User: Where does the design begin? The binder is a nanobody, and the target is a PucR family transcriptional regulator from Antrihabitans stalactiti, possibly just one domain of it.

Target sequence: MASADDEGMRALVARELAGIDGLDANSQRLRETLHAYIRNLNSPDAAARSLGVHKNTVRYRIQRIEELLGHDIASRRVQLEVALECVAVYGPAVL

Starting nanobody: QVQLQESGGGLVQPGGSLRLSCAASGRTENAILLSWFRQAPGKEREFVAVASWSNNFPFYADSVQGRFTVSRDDAKNTVYLQMNSLKPEDTAVYYCAIVVRVSGDGRYAYWGQGTQVTVSS

Predicted starting complex, target first:
Amino acid sequence: MASADDEGMRALVARELAGIDGLDANSQRLRETLHAYIRNLNSPDAAARSLGVHKNTVRYRIQRIEELLGHDIASRRVQLEVALECVAVYGPAVL
Amino acid sequence: QVQLQESGGGLVQPGGSLRLSCAASGRTENAILLSWFRQAPGKEREFVAVASWSNNFPFYADSVQGRFTVSRDDAKNTVYLQMNSLKPEDTAVYYCAIVVRVSGDGRYAYWGQGTQVTVSS
């Protein structure tokens, strides 16, 4: 499996996940929630079941994520998904 | 299982073009990412490009932006890297990779064997 030390991958992830790209537990939780949300067709209910939390928790986190990103999720859904998958495959080293 | 076969590498002069192919065989219905990496002699493997398997929305390393294009042919299950305006610095072995989702929430990356690209006068 390829190393995750590549500067180019890091720059891609940083551009797309700016605002939620931190290494702290809260940033990780927001990225996990965003990933589940996108994978579940932007459904708070389905994402909540996947994460084991209440749907209102997902709605709150999604609102927070959009505030931190500075745009709605739908406008960059595919770009966000690619970035999140890169983090999932290559680990926090690409953050 | 997925097997990947790269082809299309070779010797080309600066300013020239090459099109690399990566033919995928096996079970790709759970593929989520396609990517290209390269490794020059004496250097670490470096990122070239990544795209969503389904949506063909590519991202490129800064060093190749505007010169390289990733695409996929659904019918042939083949990934392409079109390389234009080639420079000696692009000389490397190029690898394609496909990431699939596996059971649970796991991911697994399949890699090709690589194809040599040499840009030289």
């Amino acid at each position: 499996m390829a190393s995750a030390d590549d500067e180019g991958m890091r720059a891609l992830v940083a551009r797309e996940l700016a605002g939620i790209d931190g290494l702290d537990a809260n940033s990780q939780r927001l990225r996990e929630t965003l990933h589940a949300y996108i994978r579940n067709l932007n459904s708070p209910d389905a994402a909540a079941r996947s994460l084991g939390v209440h749907k209102n928790t997902v709605r709150y986190r999604i609102q927070r994520i959009e505030e931190l990103l500075g745009h709605d999720i739908a406008s960059r859904r595919v770009q966000l998904e690619v970035a999140l998958e890169c983090v999932a495959v290559y680990g926090p080293a690409v953050l | 299982q997925v097997q990947l076969q790269e082809s299309g590498g070779g010797l080309v002069q600066p300013g020239g073009s090459l099109r690399l192919s990566c033919a995928a065989s096996g079970r790709t219905e759970n593929a989520i990412l396609l990517s290209w990496f390269r490794q020059a002699p004496g250097k670490e493997r470096e990122f070239v490009a990544v795209a969503s398997w389904s949506n063909n929305f590519p991202f490129y390393a800064d060093s190749v932006q505007g010169r390289f294009t990733v695409s996929r042919d659904d019918a042939k299950n083949t990934v392409y890297l079109q390389m234009n305006s080639l420079k000696p610095e692009d000389t490397a072995v190029y690898y394609c990779a496909i990431v699939v989702r596996v059971s649970g929430d796991g991911r697994y990356a399949y890699w090709g064997q690589g194809t040599q690209v040499t840009v030289s006068s």

Model: It sits against a mostly helical surface. Numbering runs sequentially along each chain, with no antibody scheme. In CDR3, Arg101 and Arg107 form salt bridges with the target's Glu85, and Asp105 forms one with its Arg39. CDR1 and CDR2 cover the target's Val78, Val82 and Glu85, while framework residues reach its N-terminal region and Tyr90. All structures and effects here are computed, and none is confirmed by experiment.

User: Take the edits step by step, each against the working design, the best so far. Asp105 pairs with the target's Arg39, and Arg107 meets its His35, Glu85, Ala88 and Val89. Does Asp105→Gly + Arg107→Gly make the binder stick better?

Model: No, predicted binding is far worse, and no reliable pose emerges. Losing both charged side chains probably removes important anchors.

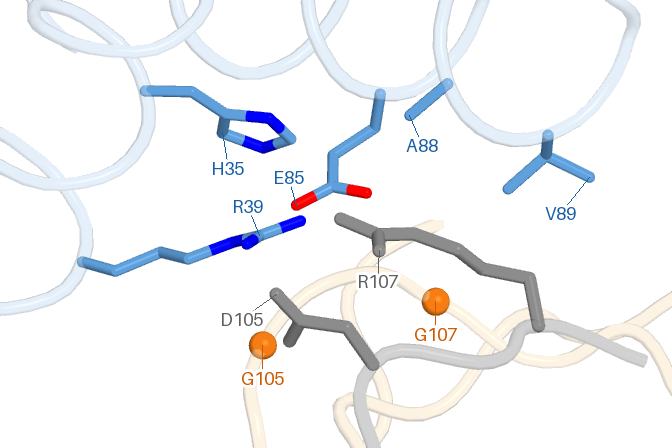
Asp105→Gly + Arg107→Gly by the target's Arg39 and Glu85, with old side chains gray, new ones orange and target residues blue. In every panel, a dashed line is a polar contact in that particular model; the text goes by what most predictions agree on, which may be fewer bonds.

User: Ser52 grazes the target's Val78 and Val82. Would Ser52→Gly + Asp105→Tyr, which also replaces Arg39's partner, bind less well?

Model: Yes, far less well in the prediction, and the placement is uncertain. Tyrosine cannot keep the salt bridge, though either edit could be responsible.

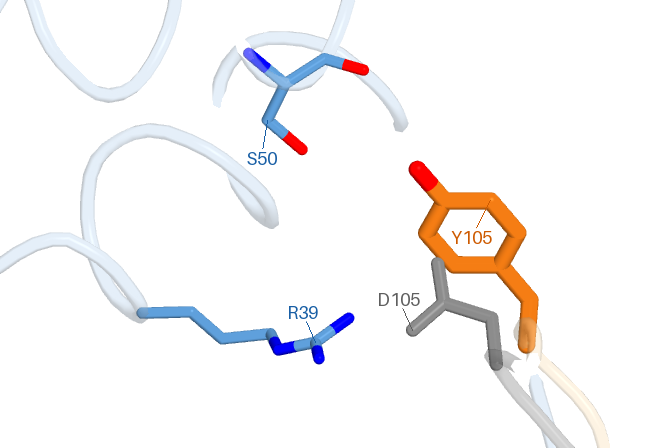
Asp105→Tyr, overlaid on the earlier pose, by the target's Arg39 and Ser50.

User: Arg101 lies against the target's Arg39 and pairs with Glu85, while Ala109 brushes its Met1. Is Arg101→Phe + Ala109→Arg bad news?

Model: Yes, the predicted loss is large, with no convincing complex. Phenylalanine removes a like-charge encounter with Arg39, but perhaps the Glu85 bridge matters more.

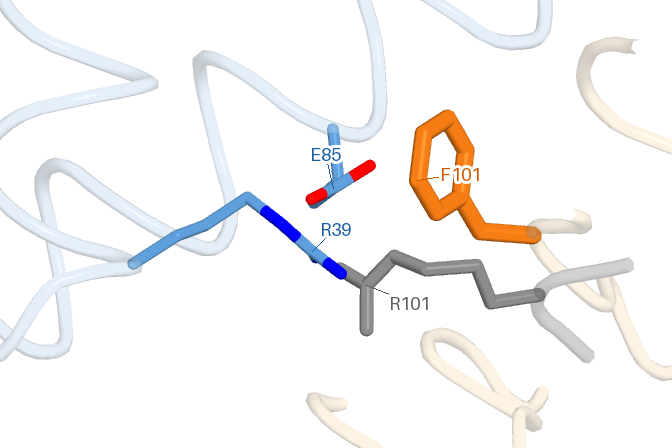
Arg101→Phe near the target's Arg39 and Glu85.

User: Asn55 rests on the target's Val78, and Tyr108 has no steady contact. Does Asn55→Gly + Tyr108→Pro help?

Model: No, modelled binding falls sharply and the pose is unresolved. Proline may distort CDR3, although the two edits are not separated here.

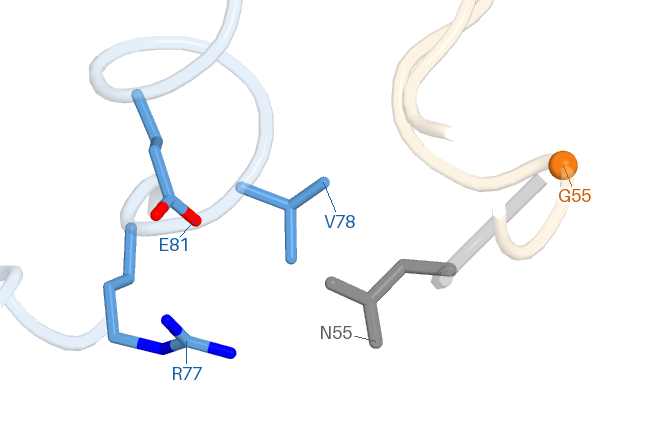
Asn55→Gly, overlaid on the earlier pose, near the target's Val78.

User: Val102 makes no lasting contact, and Ala109 only skims the target's Met1. Would Val102→Thr + Ala109→Leu weaken binding?

Model: No, it is predicted to bind better, and this becomes the working design. Leu109 packs against the target's Tyr90, while Thr102 has no steady partner. A longer hydrophobic side chain plausibly suits that aromatic ring, but neither edit is tested alone.

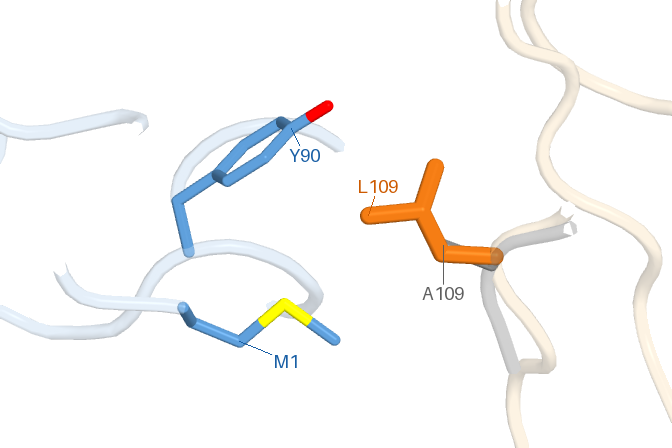
Ala109→Leu with the target's Met1 and Tyr90.

User: Leu34 in CDR1 has no regular contact with the target. Is Leu34→Met harmful?

Model: Yes, predicted binding is much worse, with no dependable pose. The contacts don't explain it; leucine may support the nanobody's own fold.

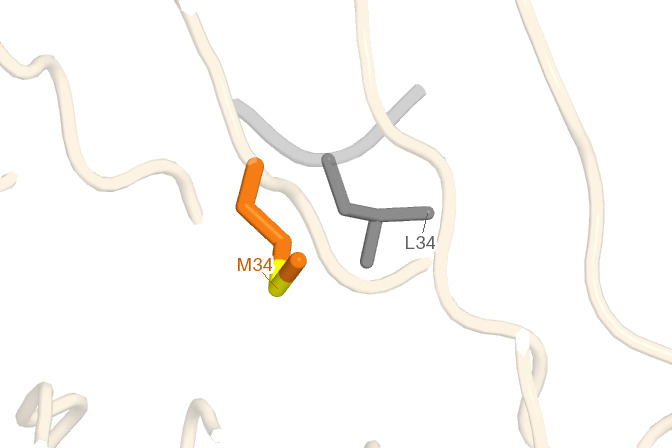
Leu34→Met, with no target residue close enough to draw.

User: Does Asn55→Gly alone, removing the side chain on the target's Val78, improve binding?

Model: No, computed binding is worse. Gly55 has no steady contact, so this loop seems to give up its hold there without compensation.

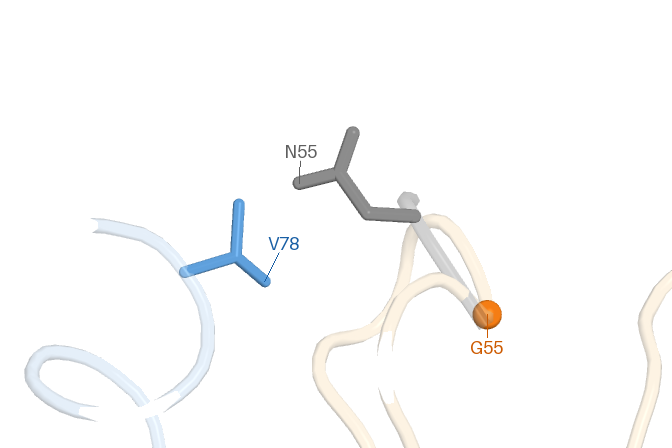
Asn55→Gly beside the target's Val78.

User: Would Leu34→Met + Asn55→Gly, combining the non-contacting position with the one on Val78, bind less well?

Model: Yes, far less well by prediction, and the docking is unreliable. Met34 already has that effect alone, and Gly55 does not rescue it.

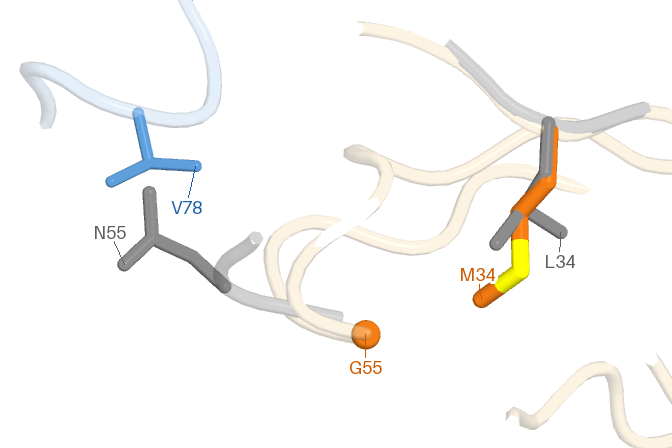
Leu34→Met + Asn55→Gly, overlaid on the earlier pose, with the target's Val78.

User: Ile32 packs against the target's Glu85, and Leu109 against its Tyr90. Is Ile32→Asn + Leu109→Val a setback?

Model: Yes, a large predicted one, leaving no clear pose. Asparagine is more polar and valine has less reach, so either may loosen the packing.

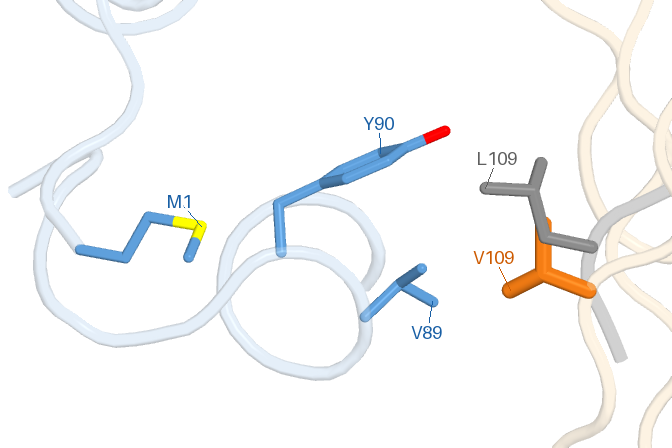
Leu109→Val near the target's Val89 and Tyr90.

User: Asn55 and Phe57 both lean on the target's Val78. Does Asn55→Tyr + Phe57→Leu give a better grip?

Model: No, the expected grip is far weaker, and the arrangement is uncertain. Tyrosine may crowd the helix, or leucine may cover it less well than a ring.

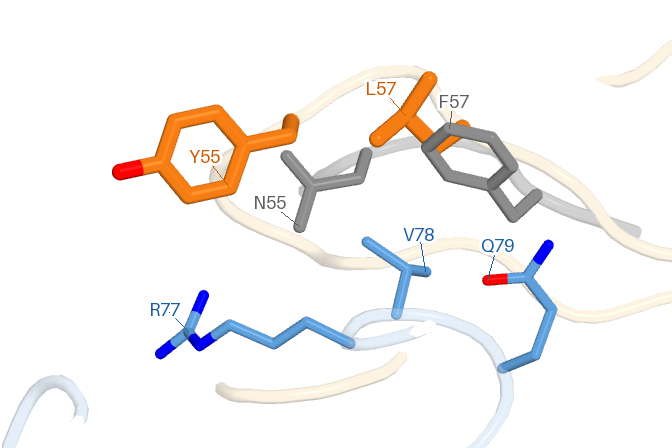
Asn55→Tyr + Phe57→Leu by the target's Arg77, Val78 and Gln79.

User: Arg107 bridges to the target's Glu85 and lies across Ala88 and Val89. Would Arg107→Lys reduce binding?

Model: Yes, greatly, according to the prediction, which finds no trustworthy pose. Lysine keeps the charge, so arginine's reach and flat, hydrogen-bonding guanidinium group probably matter too.

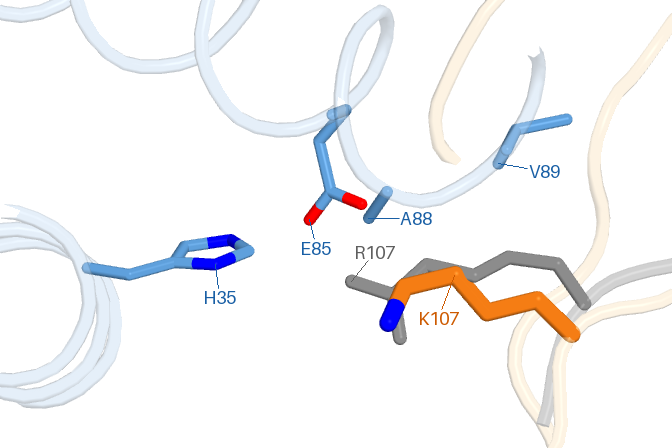
Arg107→Lys among the target's His35, Glu85, Ala88 and Val89.

User: Is Asn55→Leu, at the contact with the target's Val78, bad news?

Model: Yes, modelled binding is far worse, with no settled placement. Leucine might seem a natural partner for valine, but this spot may need a compact residue that tolerates a tight turn.

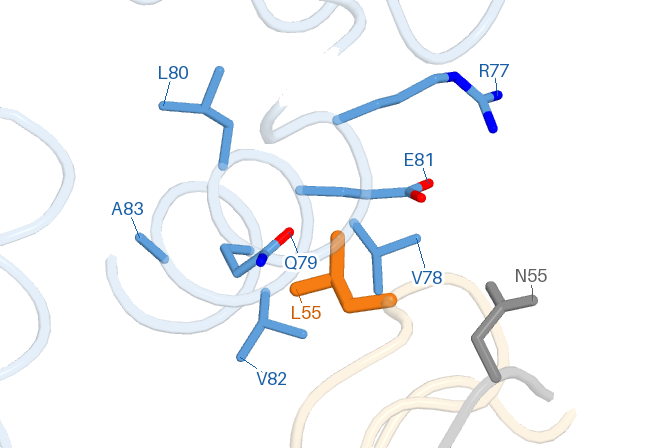
Asn55→Leu, overlaid on the earlier pose, near the target's Val78, Glu81 and Val82.

User: Ile32 and Arg101 both meet the target's Glu85, and Arg101 also touches Arg39. Does Ile32→Val + Arg101→Trp strengthen binding?

Model: No, predicted binding drops steeply, without a credible pose. Again an aromatic residue replaces a salt bridge, though the shorter Val32 could contribute.

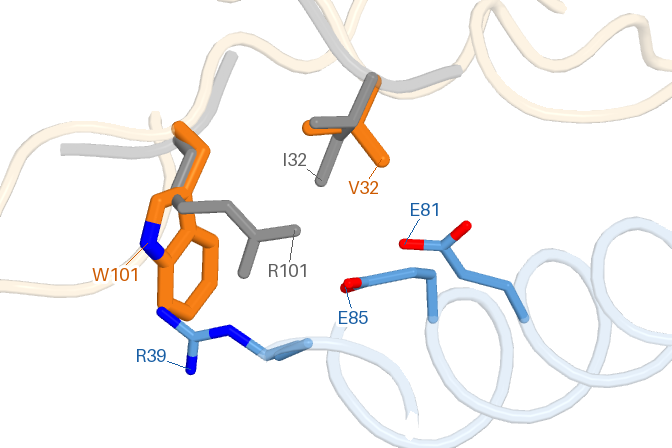
Ile32→Val + Arg101→Trp, overlaid on the earlier pose, by the target's Arg39, Glu81 and Glu85.

User: Leu33 packs against the target's Val82 and Glu85, and Arg107 pairs with that glutamate. Would Leu33→Phe + Arg107→Glu bind less well?

Model: Yes, far less well as computed, and the pose is in doubt. Glu107 would probably repel Glu85, and phenylalanine may be too bulky.

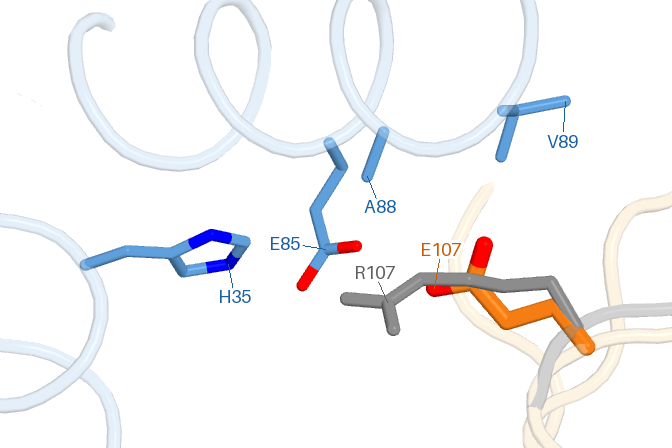
Arg107→Glu, overlaid on the earlier pose, near the target's Glu85 and Val89.

User: Is Leu33→Val, over the same Val82 and Glu85, damaging?

Model: Yes, severely so in the prediction, with no firm pose. Valine is still hydrophobic but shorter and branched nearer the backbone, suggesting that leucine's shape matters.

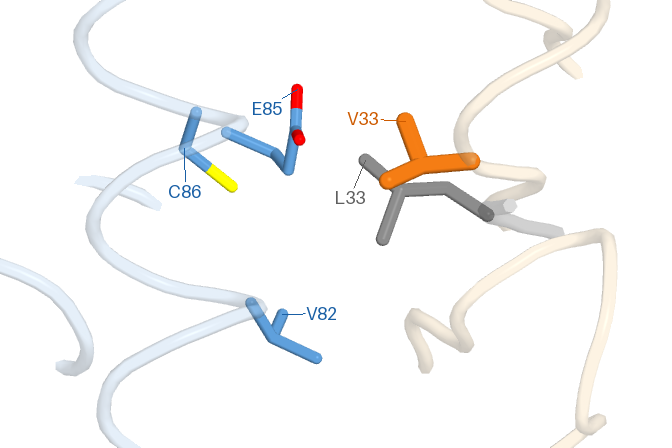
Leu33→Val by the target's Val82, Glu85 and Cys86.

User: Ser35 only just reaches the target's Tyr90. Does Ser35→Leu make the binder stick better?

Model: No, expected binding is much poorer, and no placement is convincing. There may be room for only a small side chain.

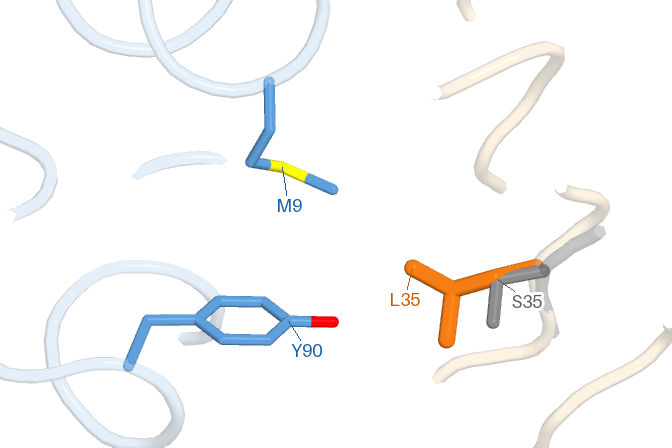
Ser35→Leu near the target's Met9 and Tyr90.

User: Asn55 touches the target's Val78, while Pro58 has no steady contact. Would Asn55→Gly + Pro58→Ala bind less well?

Model: No, it is predicted to bind better and becomes the working design. Neither new residue holds the target, but their neighbours shift. Phe57 gains the target's Leu12 and Val82, Phe59 trades Glu16 and Gln79 for Ala11, and Val50 leaves Cys86. Since Gly55 alone scores as a loss, Ala58 makes the difference in this pairing, perhaps by freeing CDR2 to reseat its rings. It is not tested without Gly55.

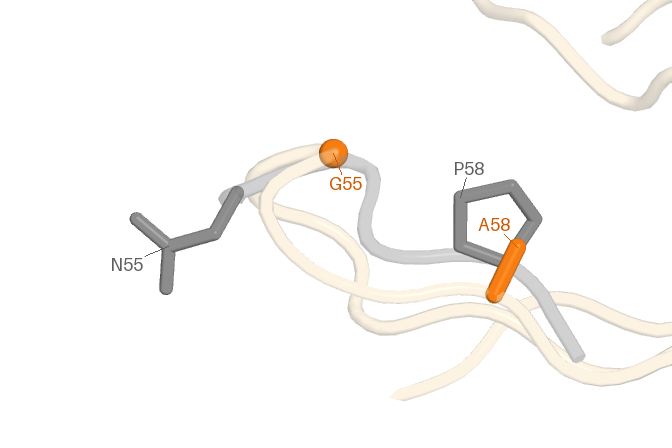
Asn55→Gly + Pro58→Ala, with the old binder overlaid on the new pose and no target residue close enough to draw.

User: Val50 packs against the target's Val82, and Ser52 grazes Val78 and Val82. Is Val50→Thr + Ser52→Thr bad news?

Model: Yes, modelled binding is worse. Thr50 only brushes the target's Leu12 and Val82, and Thr52 stays as marginal as serine. Swapping a methyl for a hydroxyl at position 50 may suit this greasy patch poorly, though that edit is not isolated.

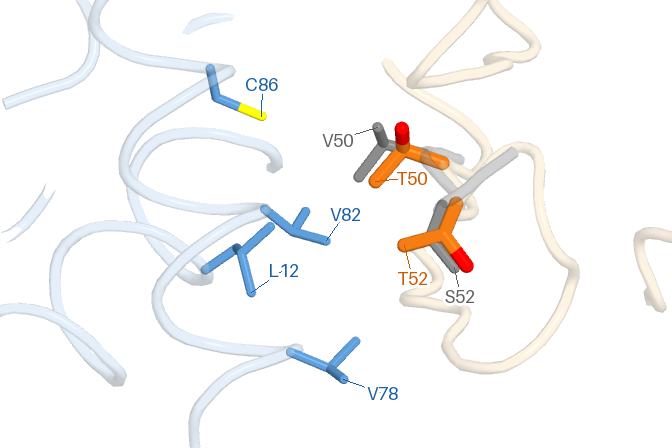
Val50→Thr + Ser52→Thr by the target's Leu12, Val78, Val82 and Cys86.

User: Does Ser52→Asn, at that light contact with Val78 and Val82, improve binding?

Model: Yes, predicted binding improves, and the edit is kept. Asn52 packs against the target's Val82, probably thanks to its extra reach. Elsewhere, framework Glu44 gains a hydrogen bond to the target's Ser3.

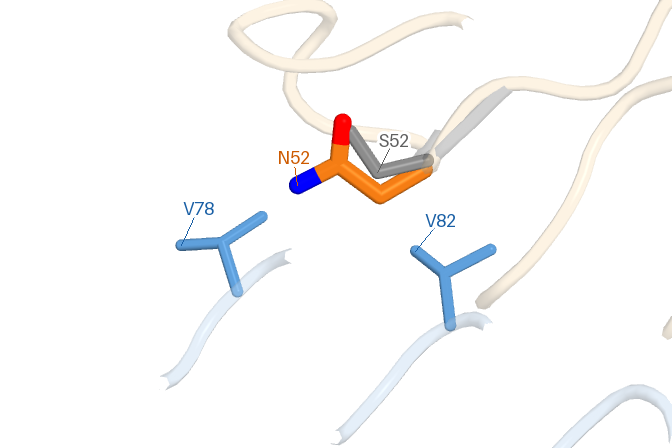
Ser52→Asn beside the target's Val78 and Val82.

User: Which design comes out best, and what does this target want?

Model: The best carries Ser52→Asn + Asn55→Gly + Pro58→Ala + Val102→Thr + Ala109→Leu. It has a confidently modelled interface and is predicted to bind far better than the start.

Final nanobody: QVQLQESGGGLVQPGGSLRLSCAASGRTENAILLSWFRQAPGKEREFVAVANWSGNFAFYADSVQGRFTVSRDDAKNTVYLQMNSLKPEDTAVYYCAIVVRTSGDGRYLYWGQGTQVTVSS

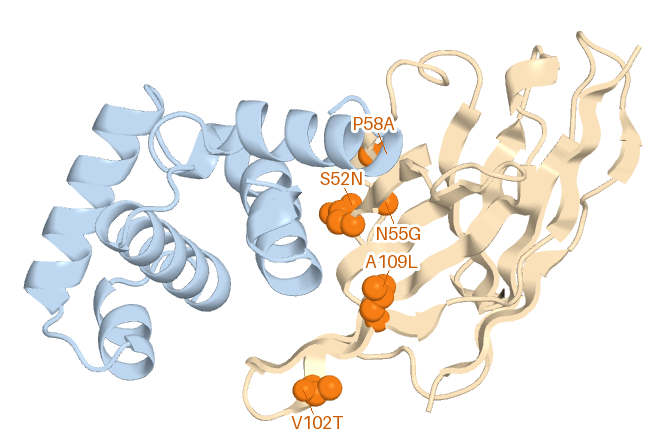
The whole final complex, with the target pale blue, the binder pale orange and changed side chains as orange spheres.

The predictions favor keeping the charged network, with the binder's Arg101 and Arg107 on the target's Glu85 and Asp105 on its Arg39. Around it they favor closely fitted packing: Ile32 and Leu33 by the target's Glu85, Val50 and Asn52 on Val82, Phe57 and Phe59 at Leu12, and Leu109 on Val89 and Tyr90. Framework Phe37 and Phe47 cover the target's N-terminal helix. In CDR2, Gly55 is favored when Ala58 accompanies it.

The predictions disfavor variants that remove those charges or add bulk at binder positions 35 and 55. They also warn against assuming that similar residues are interchangeable, since Arg107→Lys, Leu33→Val and Leu34→Met each bring a large computed loss on their own.